Researcher: How does a small protein grip an exposed strand edge, where backbone groups need hydrogen-bond partners and nearby greasy side chains need cover? The target is a YopX protein domain-containing protein from the TACK group, and the binder is a 63-residue minibinder.

Target: MECKWIDEEWVEELAWCPSQCYRRIKCNGKIYTLYLRWRWEDPWEFMIAEGDMIAQRGLYVIDLKEGKVGYLKGFTEKGEFILEEVRWRFVTDDLFAENGLFFKDDEYKKAEKKAEELFHKWITGKDN

Starting binder: GPFYRIALLNGEAEPYYETDLTEDELRAAVREVLKDVEVEFDILYADENGIVVIKPKGPFRPR

Backbone model:
């Protein structure tokens, strides 16, 4: 298992509320986006998403009949869409809650460190 | 045509709708497909086959 951080540090997206922090990591050729989110009276939440949810560029084709999303790559000679399948999804629920962990808003540094620990545990178990 | 396809790929096409759905209905339907994530977007194309092309205006976020 080889993992390498894309973001050297957690990136804070400053907002009044809710607050979010993210950090992207690449493991065995796949990118994951780690999200920490704090909302008003709730503790920090930690979720893992597959894909680079931050650097999304280009156009997306939504098939309303099939309920599918594709990333537009181009067109065939007949003018048909050439799509790459996109599965934007959080692949976990709140891993802090799942593990009985609660961090107050001023404990975000502890939440960041624990999120890293939980991610490495999660990604190792995923291969099995 | 080829000109419209190039403009669409570059996200520069004028919106083109060939559908009985209103823009509000299109947005609701797209949001239903995207319900695991939140994103702001423009609609550039919609047709009678239920195909919609969107251009994101910011990051994808958890719901």
């Amino acid at each position: 298992m080889e993992c390498k951080w894309i973001d050297e540090e957690w990136v804070e997206e400053l907002a009044w509320c809710p607050s979010q922090c993210y950090r992207r990591i690449k493991c065995n050729g796949k990118i994951y986006t780690l999200y920490l989110r704090w909302r008003w009276e709730d503790p920090w939440e930690f979720m893992i998403a597959e894909g680079d949810m931050i650097a999304q560029r280009g156009l997306y084709v939504i098939d309303l009949k099939e309920g599918k999303v594709g990333y537009l790559k181009g067109f065939t000679e007949k003018g048909e869409f050439i799509l790459e399948e996109v599965r934007w999804r959080f692949v976990t629920d709140d891993l802090f809650a799942e593990n009985g962990l609660f961090f107050k808003d001023d404990e975000y540094k502890k939440a960041e460190k624990k999120a890293e620990e939980l991610f490495h545990k999660w990604i190792t178990g995923k291969d099995n | 045509g080829p000109f419209y396809r190039i403009a669409l790929l570059n996200g520069e096409a004028e919106p083109y709708y060939e559908t009985d759905l209103t823009e509000d209905e299109l947005r609701a339907a797209v949001r239903e497909v995207l319900k695991d994530v939140e994103v702001e977007f423009d609609i550039l194309y919609a047709d009678e086959n239920g195909i919609v092309v969107i251009k994101p205006k910011g990051p994808f976020r958890p719901r």

Modeller: Binder G50, V52 and I54 pair backbone to backbone with target L64, I62 and Y60, while two helices cover the surrounding surface. All structures here are computed, as is every verdict on whether a change strengthens, weakens or preserves binding.

Researcher: What does Y45->L do? This binder tyrosine only grazes target F81.

Modeller: The mutant is predicted to bind much more weakly, with no reliable placement on the target. So faint a contact hardly explains that; the ring may support the binder's own fold.

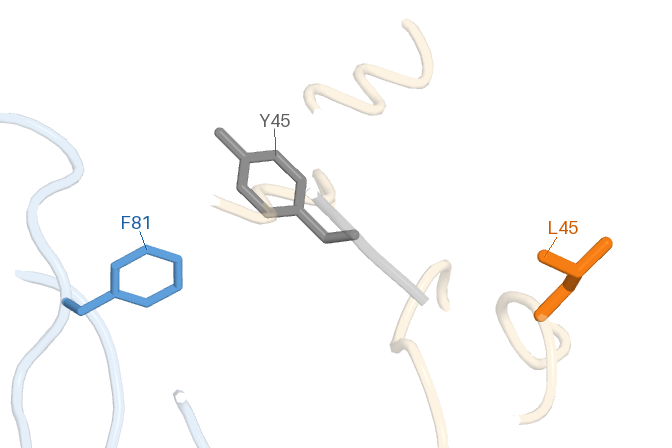
Y45->L near target F81, with the old side chain gray, the new one orange and target residues blue, as in all close-ups. Only one of the repeated predictions is pictured each time, with dashes for its possible hydrogen bonds; some don't hold up in repeat predictions, and the text doesn't count them.

Researcher: And G11->V with F60->R? G11 brushes target L59, while F60 rests on target Y60 and W88 and hydrogen-bonds to Y35 through its backbone.

Modeller: The modelled interaction gets weaker. The binder shifts, V11 still brushes L59, and R60 merely skims target D93. Losing the aromatic packing may be the cost, though neither change is isolated.

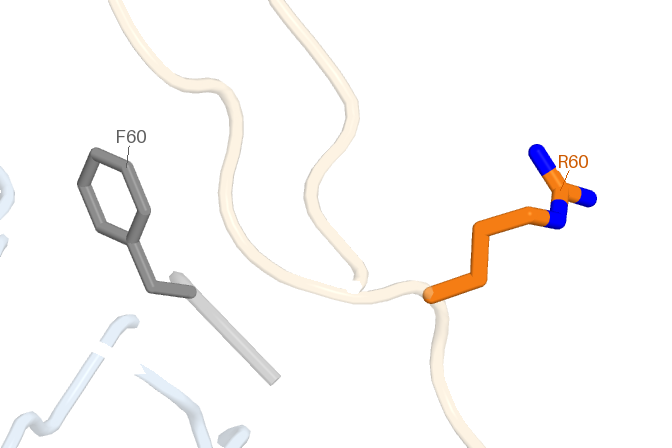
F60->R, with no target residue close enough to draw.

Researcher: What about Y45->A with V53->Y? Y45 skims target F81, and V53 lies against target L59 and F81.

Modeller: That scores far below the parent sequence and yields no trustworthy complex. Removing the Y45 ring again could be enough, but the larger residue at 53 might also crowd the interface.

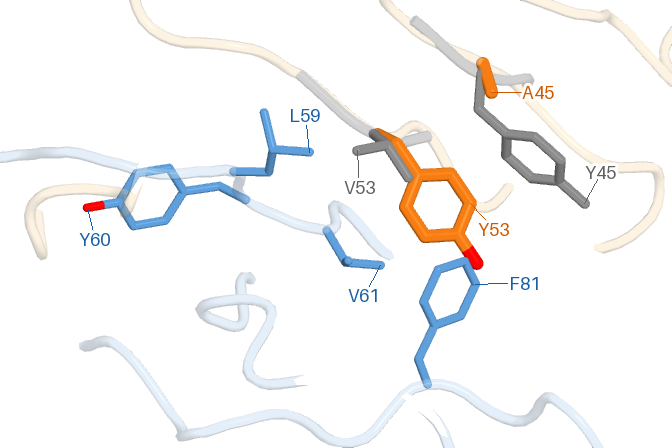
Y45->A and V53->Y near target L59, Y60, V61 and F81.

Researcher: And V53->A alone, at that same contact with target L59 and F81?

Modeller: It is predicted to be harmless, with no clear gain, so valine stays. Alanine only lightly touches target L59, Y60 and V61, suggesting that valine's extra packing is dispensable.

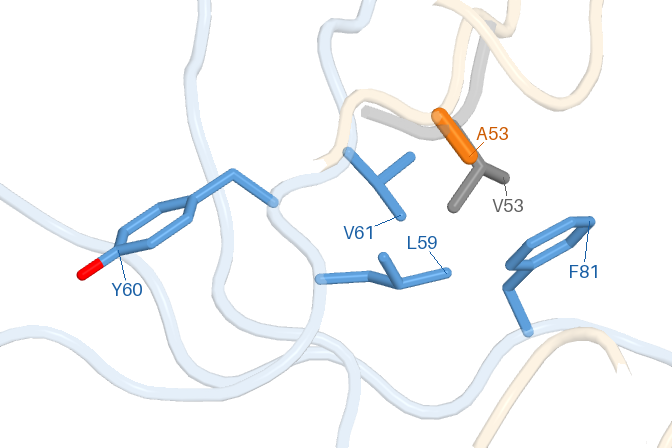
V53->A beside target L59, Y60, V61 and F81.

Researcher: How about V33->N with L44->F? V33 meets target I62 and G67, and L44 meets target L59.

Modeller: The pair is predicted to be very harmful, and the binding arrangement becomes uncertain. Asparagine brings a polar amide to a greasy contact, and phenylalanine adds bulk; either could be responsible.

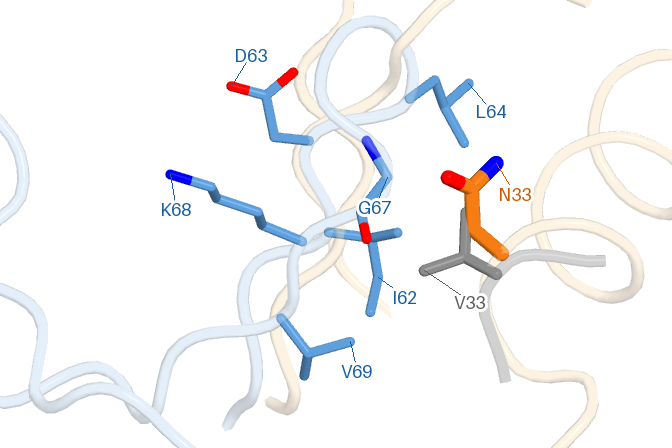
V33->N near target I62, G67 and their neighbours.

Researcher: What of L26->F with F60->R? L26 just reaches target L64, and F60 sits on target Y60 and W88.

Modeller: The modelled interaction gets far weaker, with no dependable pose. The earlier mutant carrying R60 still docks, which casts suspicion on crowding by F26 without proving it.

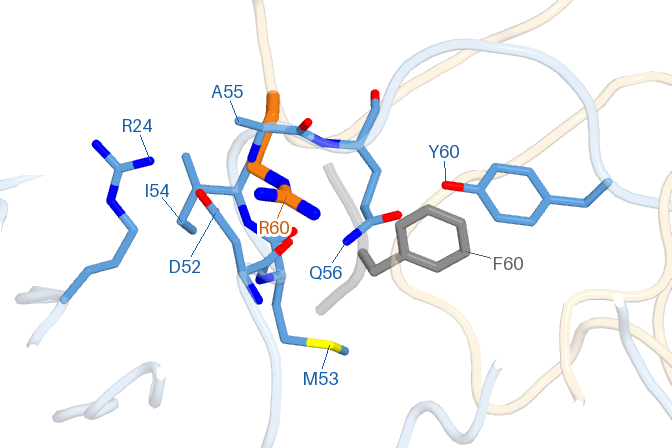
F60->R on the parent pose, near target M53, Y60 and surrounding residues.

Researcher: Binder I51 contacts target D63 and F81. What happens with I51->K?

Modeller: It is predicted to bind far more weakly and finds no convincing position. Lysine could in principle pair with D63, but isoleucine's strand-forming shape and nonpolar cover for F81 probably matter more.

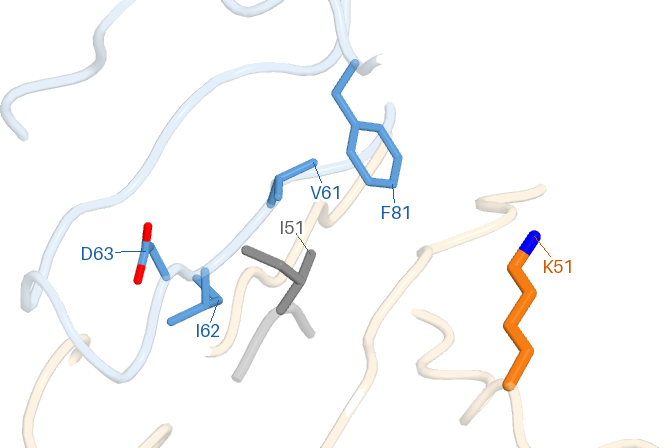
I51->K near target V61, I62, D63 and F81.

Researcher: And V52->I? The valine pairs with the backbone of target I62 and leans on L64.

Modeller: This scores well below the parent sequence, and its placement is unresolved. Isoleucine adds just one carbon, so the space beside the paired strands is probably very tight.

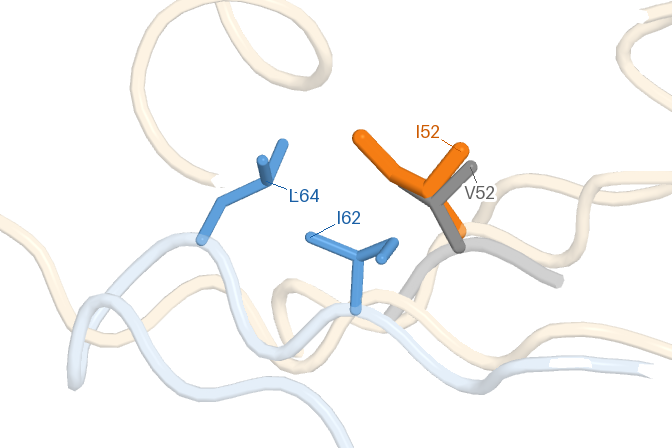
V52->I beside target I62 and L64.

Researcher: What does G50->A do, where the glycine makes a backbone hydrogen bond with target L64?

Modeller: It is predicted to be strongly harmful, leaving no credible complex. A methyl group may not fit, or the chain may need backbone angles that only glycine adopts easily.

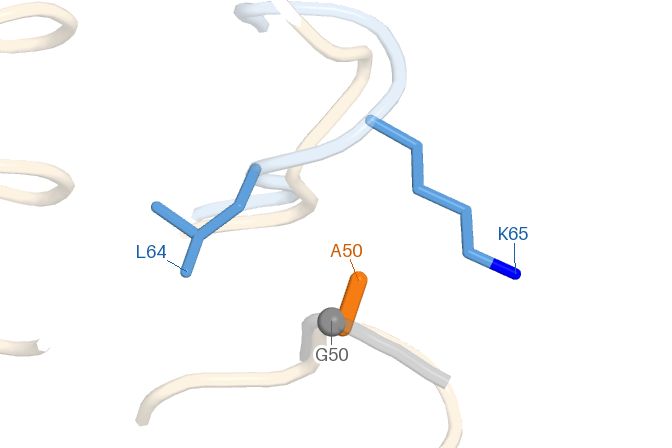
G50->A near target L64 and K65.

Researcher: Suppose V52->I comes with F60->Y, altering the contacts with target I62 and L64, and with target Y60 and W88?

Modeller: The modelled interaction is much weaker, with no settled pose. V52->I does that alone, so we learn little about the added hydroxyl.

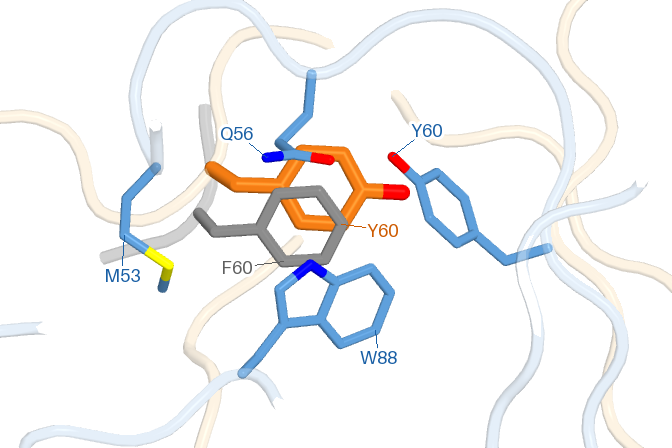
F60->Y near target M53, Q56, Y60 and W88.

Researcher: And V52->W, again where valine meets target I62 and L64?

Modeller: The mutant scores far below the parent sequence and cannot be placed reliably. As with isoleucine, extra volume probably disrupts the strand pairing or the binder's own packing.

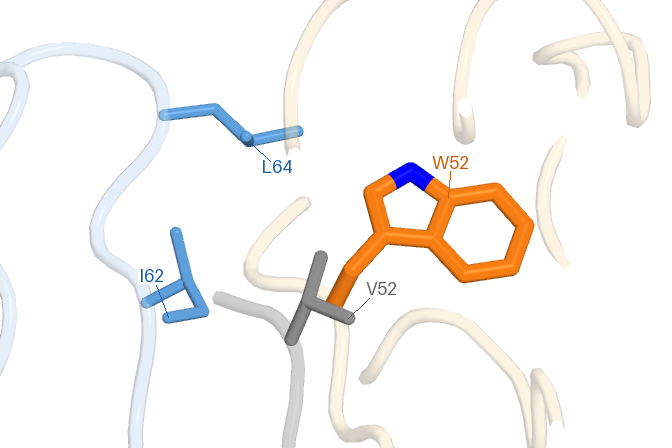
V52->W beside target I62 and L64.

Researcher: What about R5->E with L44->V? R5 lies on target F75, and L44 on target L59.

Modeller: Predicted binding is far weaker, and the docking is uncertain. Glutamate is a poor partner for an aromatic face, and valine may fall short of L59, but their effects cannot be separated.

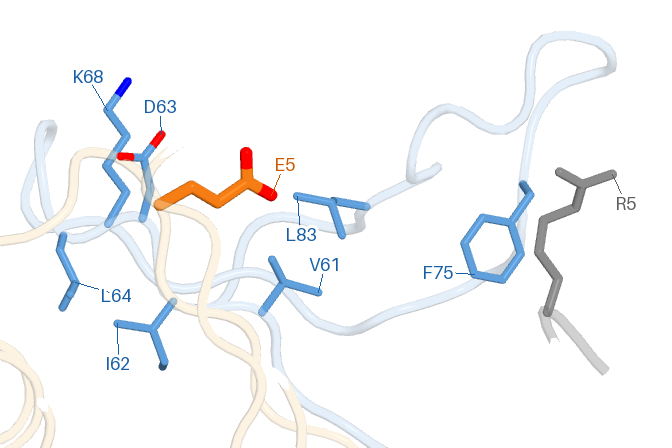
R5->E on the parent pose, with target residues including D63, K68 and F75.

Researcher: How does G50->I fare, at the backbone bond to target L64?

Modeller: It is predicted to be very harmful, with no dependable arrangement. Together with alanine, this suggests that the position suits neither a small side chain nor a large one.

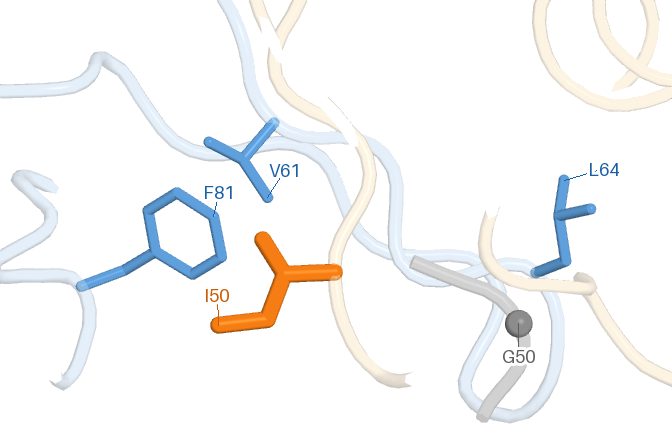
G50->I near target V61, L64 and F81.

Researcher: And I54->Y with K55->W? I54 pairs with target Y60 and presses on both it and I62, while K55 rests on target L59.

Modeller: The modelled interaction weakens greatly, and no clear pose emerges. Two large aromatics may overcrowd the strand edge, though either might suffice.

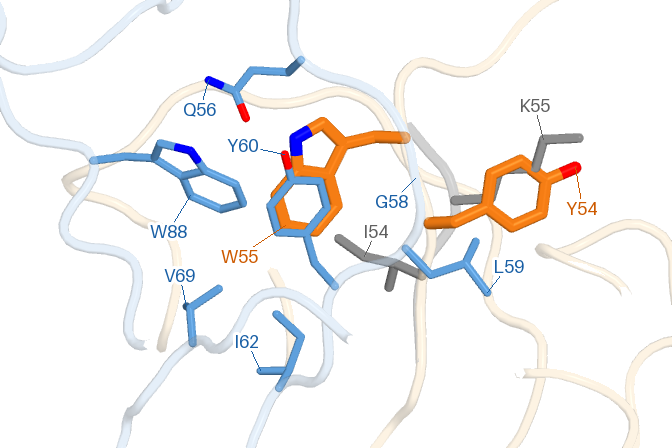
I54->Y and K55->W near target L59, Y60, I62 and W88.

Researcher: What about R5->Y with R61->N? R5 lies on target F75, and R61 brushes target E13, Q20, Y35 and F90.

Modeller: This mutant is predicted to bind more tightly and becomes the parent sequence. Y5 covers target F75 and also G79, while N61 only grazes F90, and binder P62 loses its packing there. A ring plausibly suits the flat F75 and G79 surface, but the credit belongs to the pair.

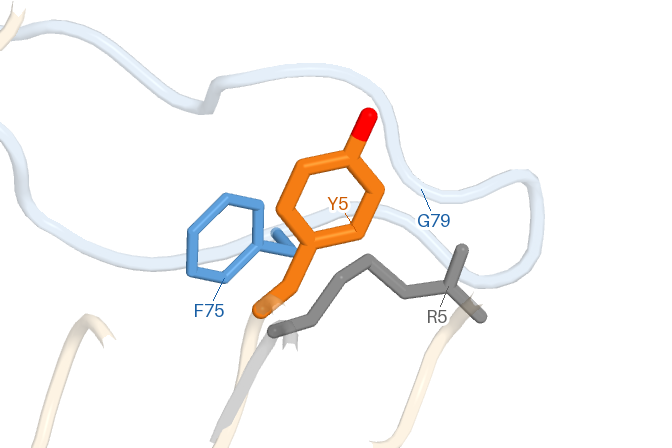
R5->Y beside target F75 and G79.

Researcher: In that parent sequence, E38 makes a salt bridge and a backbone hydrogen bond with target R39. What does E38->D do?

Modeller: It is predicted to be helpful and is carried forward. D38 has no steady target contact, but binder V37 gains packing on target W88, and binder Y45 on F81. Binder P59 trades target Y35 and F90 for W16. The shorter side chain may let the loop settle differently, with packing that outweighs an exposed salt bridge.

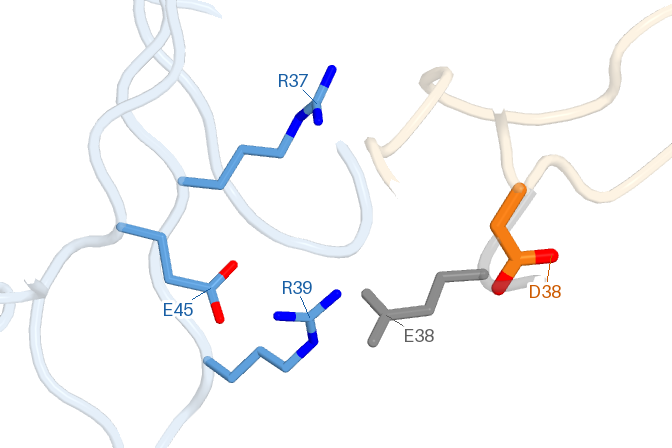
E38->D near target R37, R39 and E45.

Researcher: And P59->S? The proline now nestles against target W16, P18 and R37.

Modeller: It scores below the parent sequence, so proline stays. The binder shifts, and the backbone of S59 hydrogen-bonds to target E13 and R57. Despite some new contacts elsewhere, binder Y5 loses target G79, and binder L8 loses L59 and F75. Proline's rigidity and nonpolar ring probably help hold the pose.

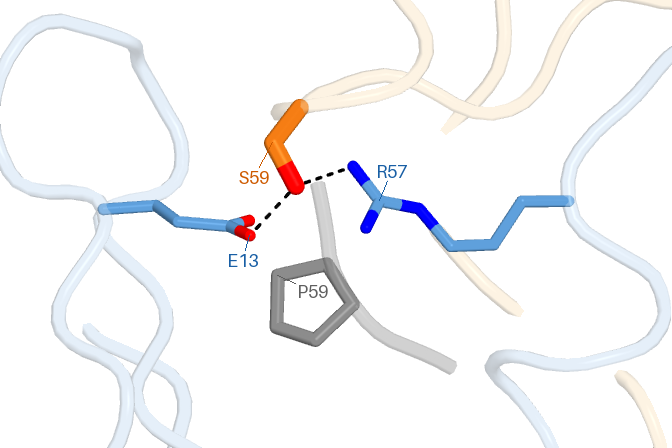
P59->S near target E13 and R57.

Researcher: Which design comes out best overall?

Modeller: The one carrying R5->Y, R61->N and E38->D. It is predicted to bind much more tightly than the start, with a confidently modelled interface.

Final binder: GPFYYIALLNGEAEPYYETDLTEDELRAAVREVLKDVDVEFDILYADENGIVVIKPKGPFNPR

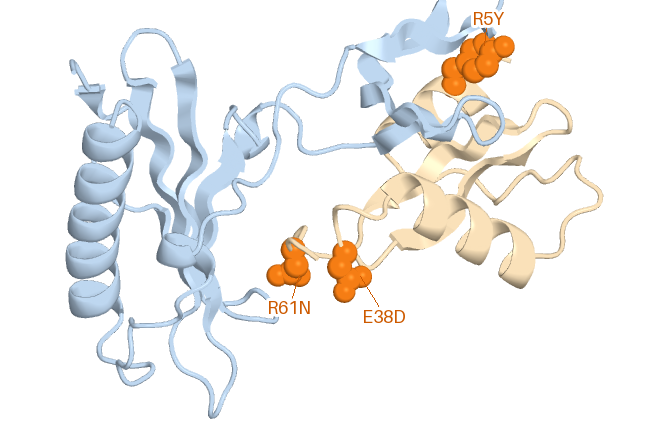
The final complex, with the target pale blue, the binder pale orange and the changed side chains as orange spheres.

Researcher: So what does this target want from a binder?

Modeller: The predictions favor a closely fitted strand along target Y60 to L64, with glycine at binder position 50, nonpolar isoleucine at 51 and compact valine at 52. Binder I54 completes the pairing, while 53 tolerates alanine.

Around that strand, they favor nonpolar cover: binder Y5, L8 and L9 over target F75, V30, V33 and L34 over target I62, and L44 on L59. Tyrosine suits binder position 45 and proline suits 59, while binder F60 lies among target Y60, W88 and F90. Aspartate is preferred to glutamate at 38, even without the salt bridge. The support for Y5, V33, L44, I54, F60 and N61 comes only from paired changes.

The predictions argue against added bulk at 50 or 52, lysine at 51, and giving up the ring at 45 or 59.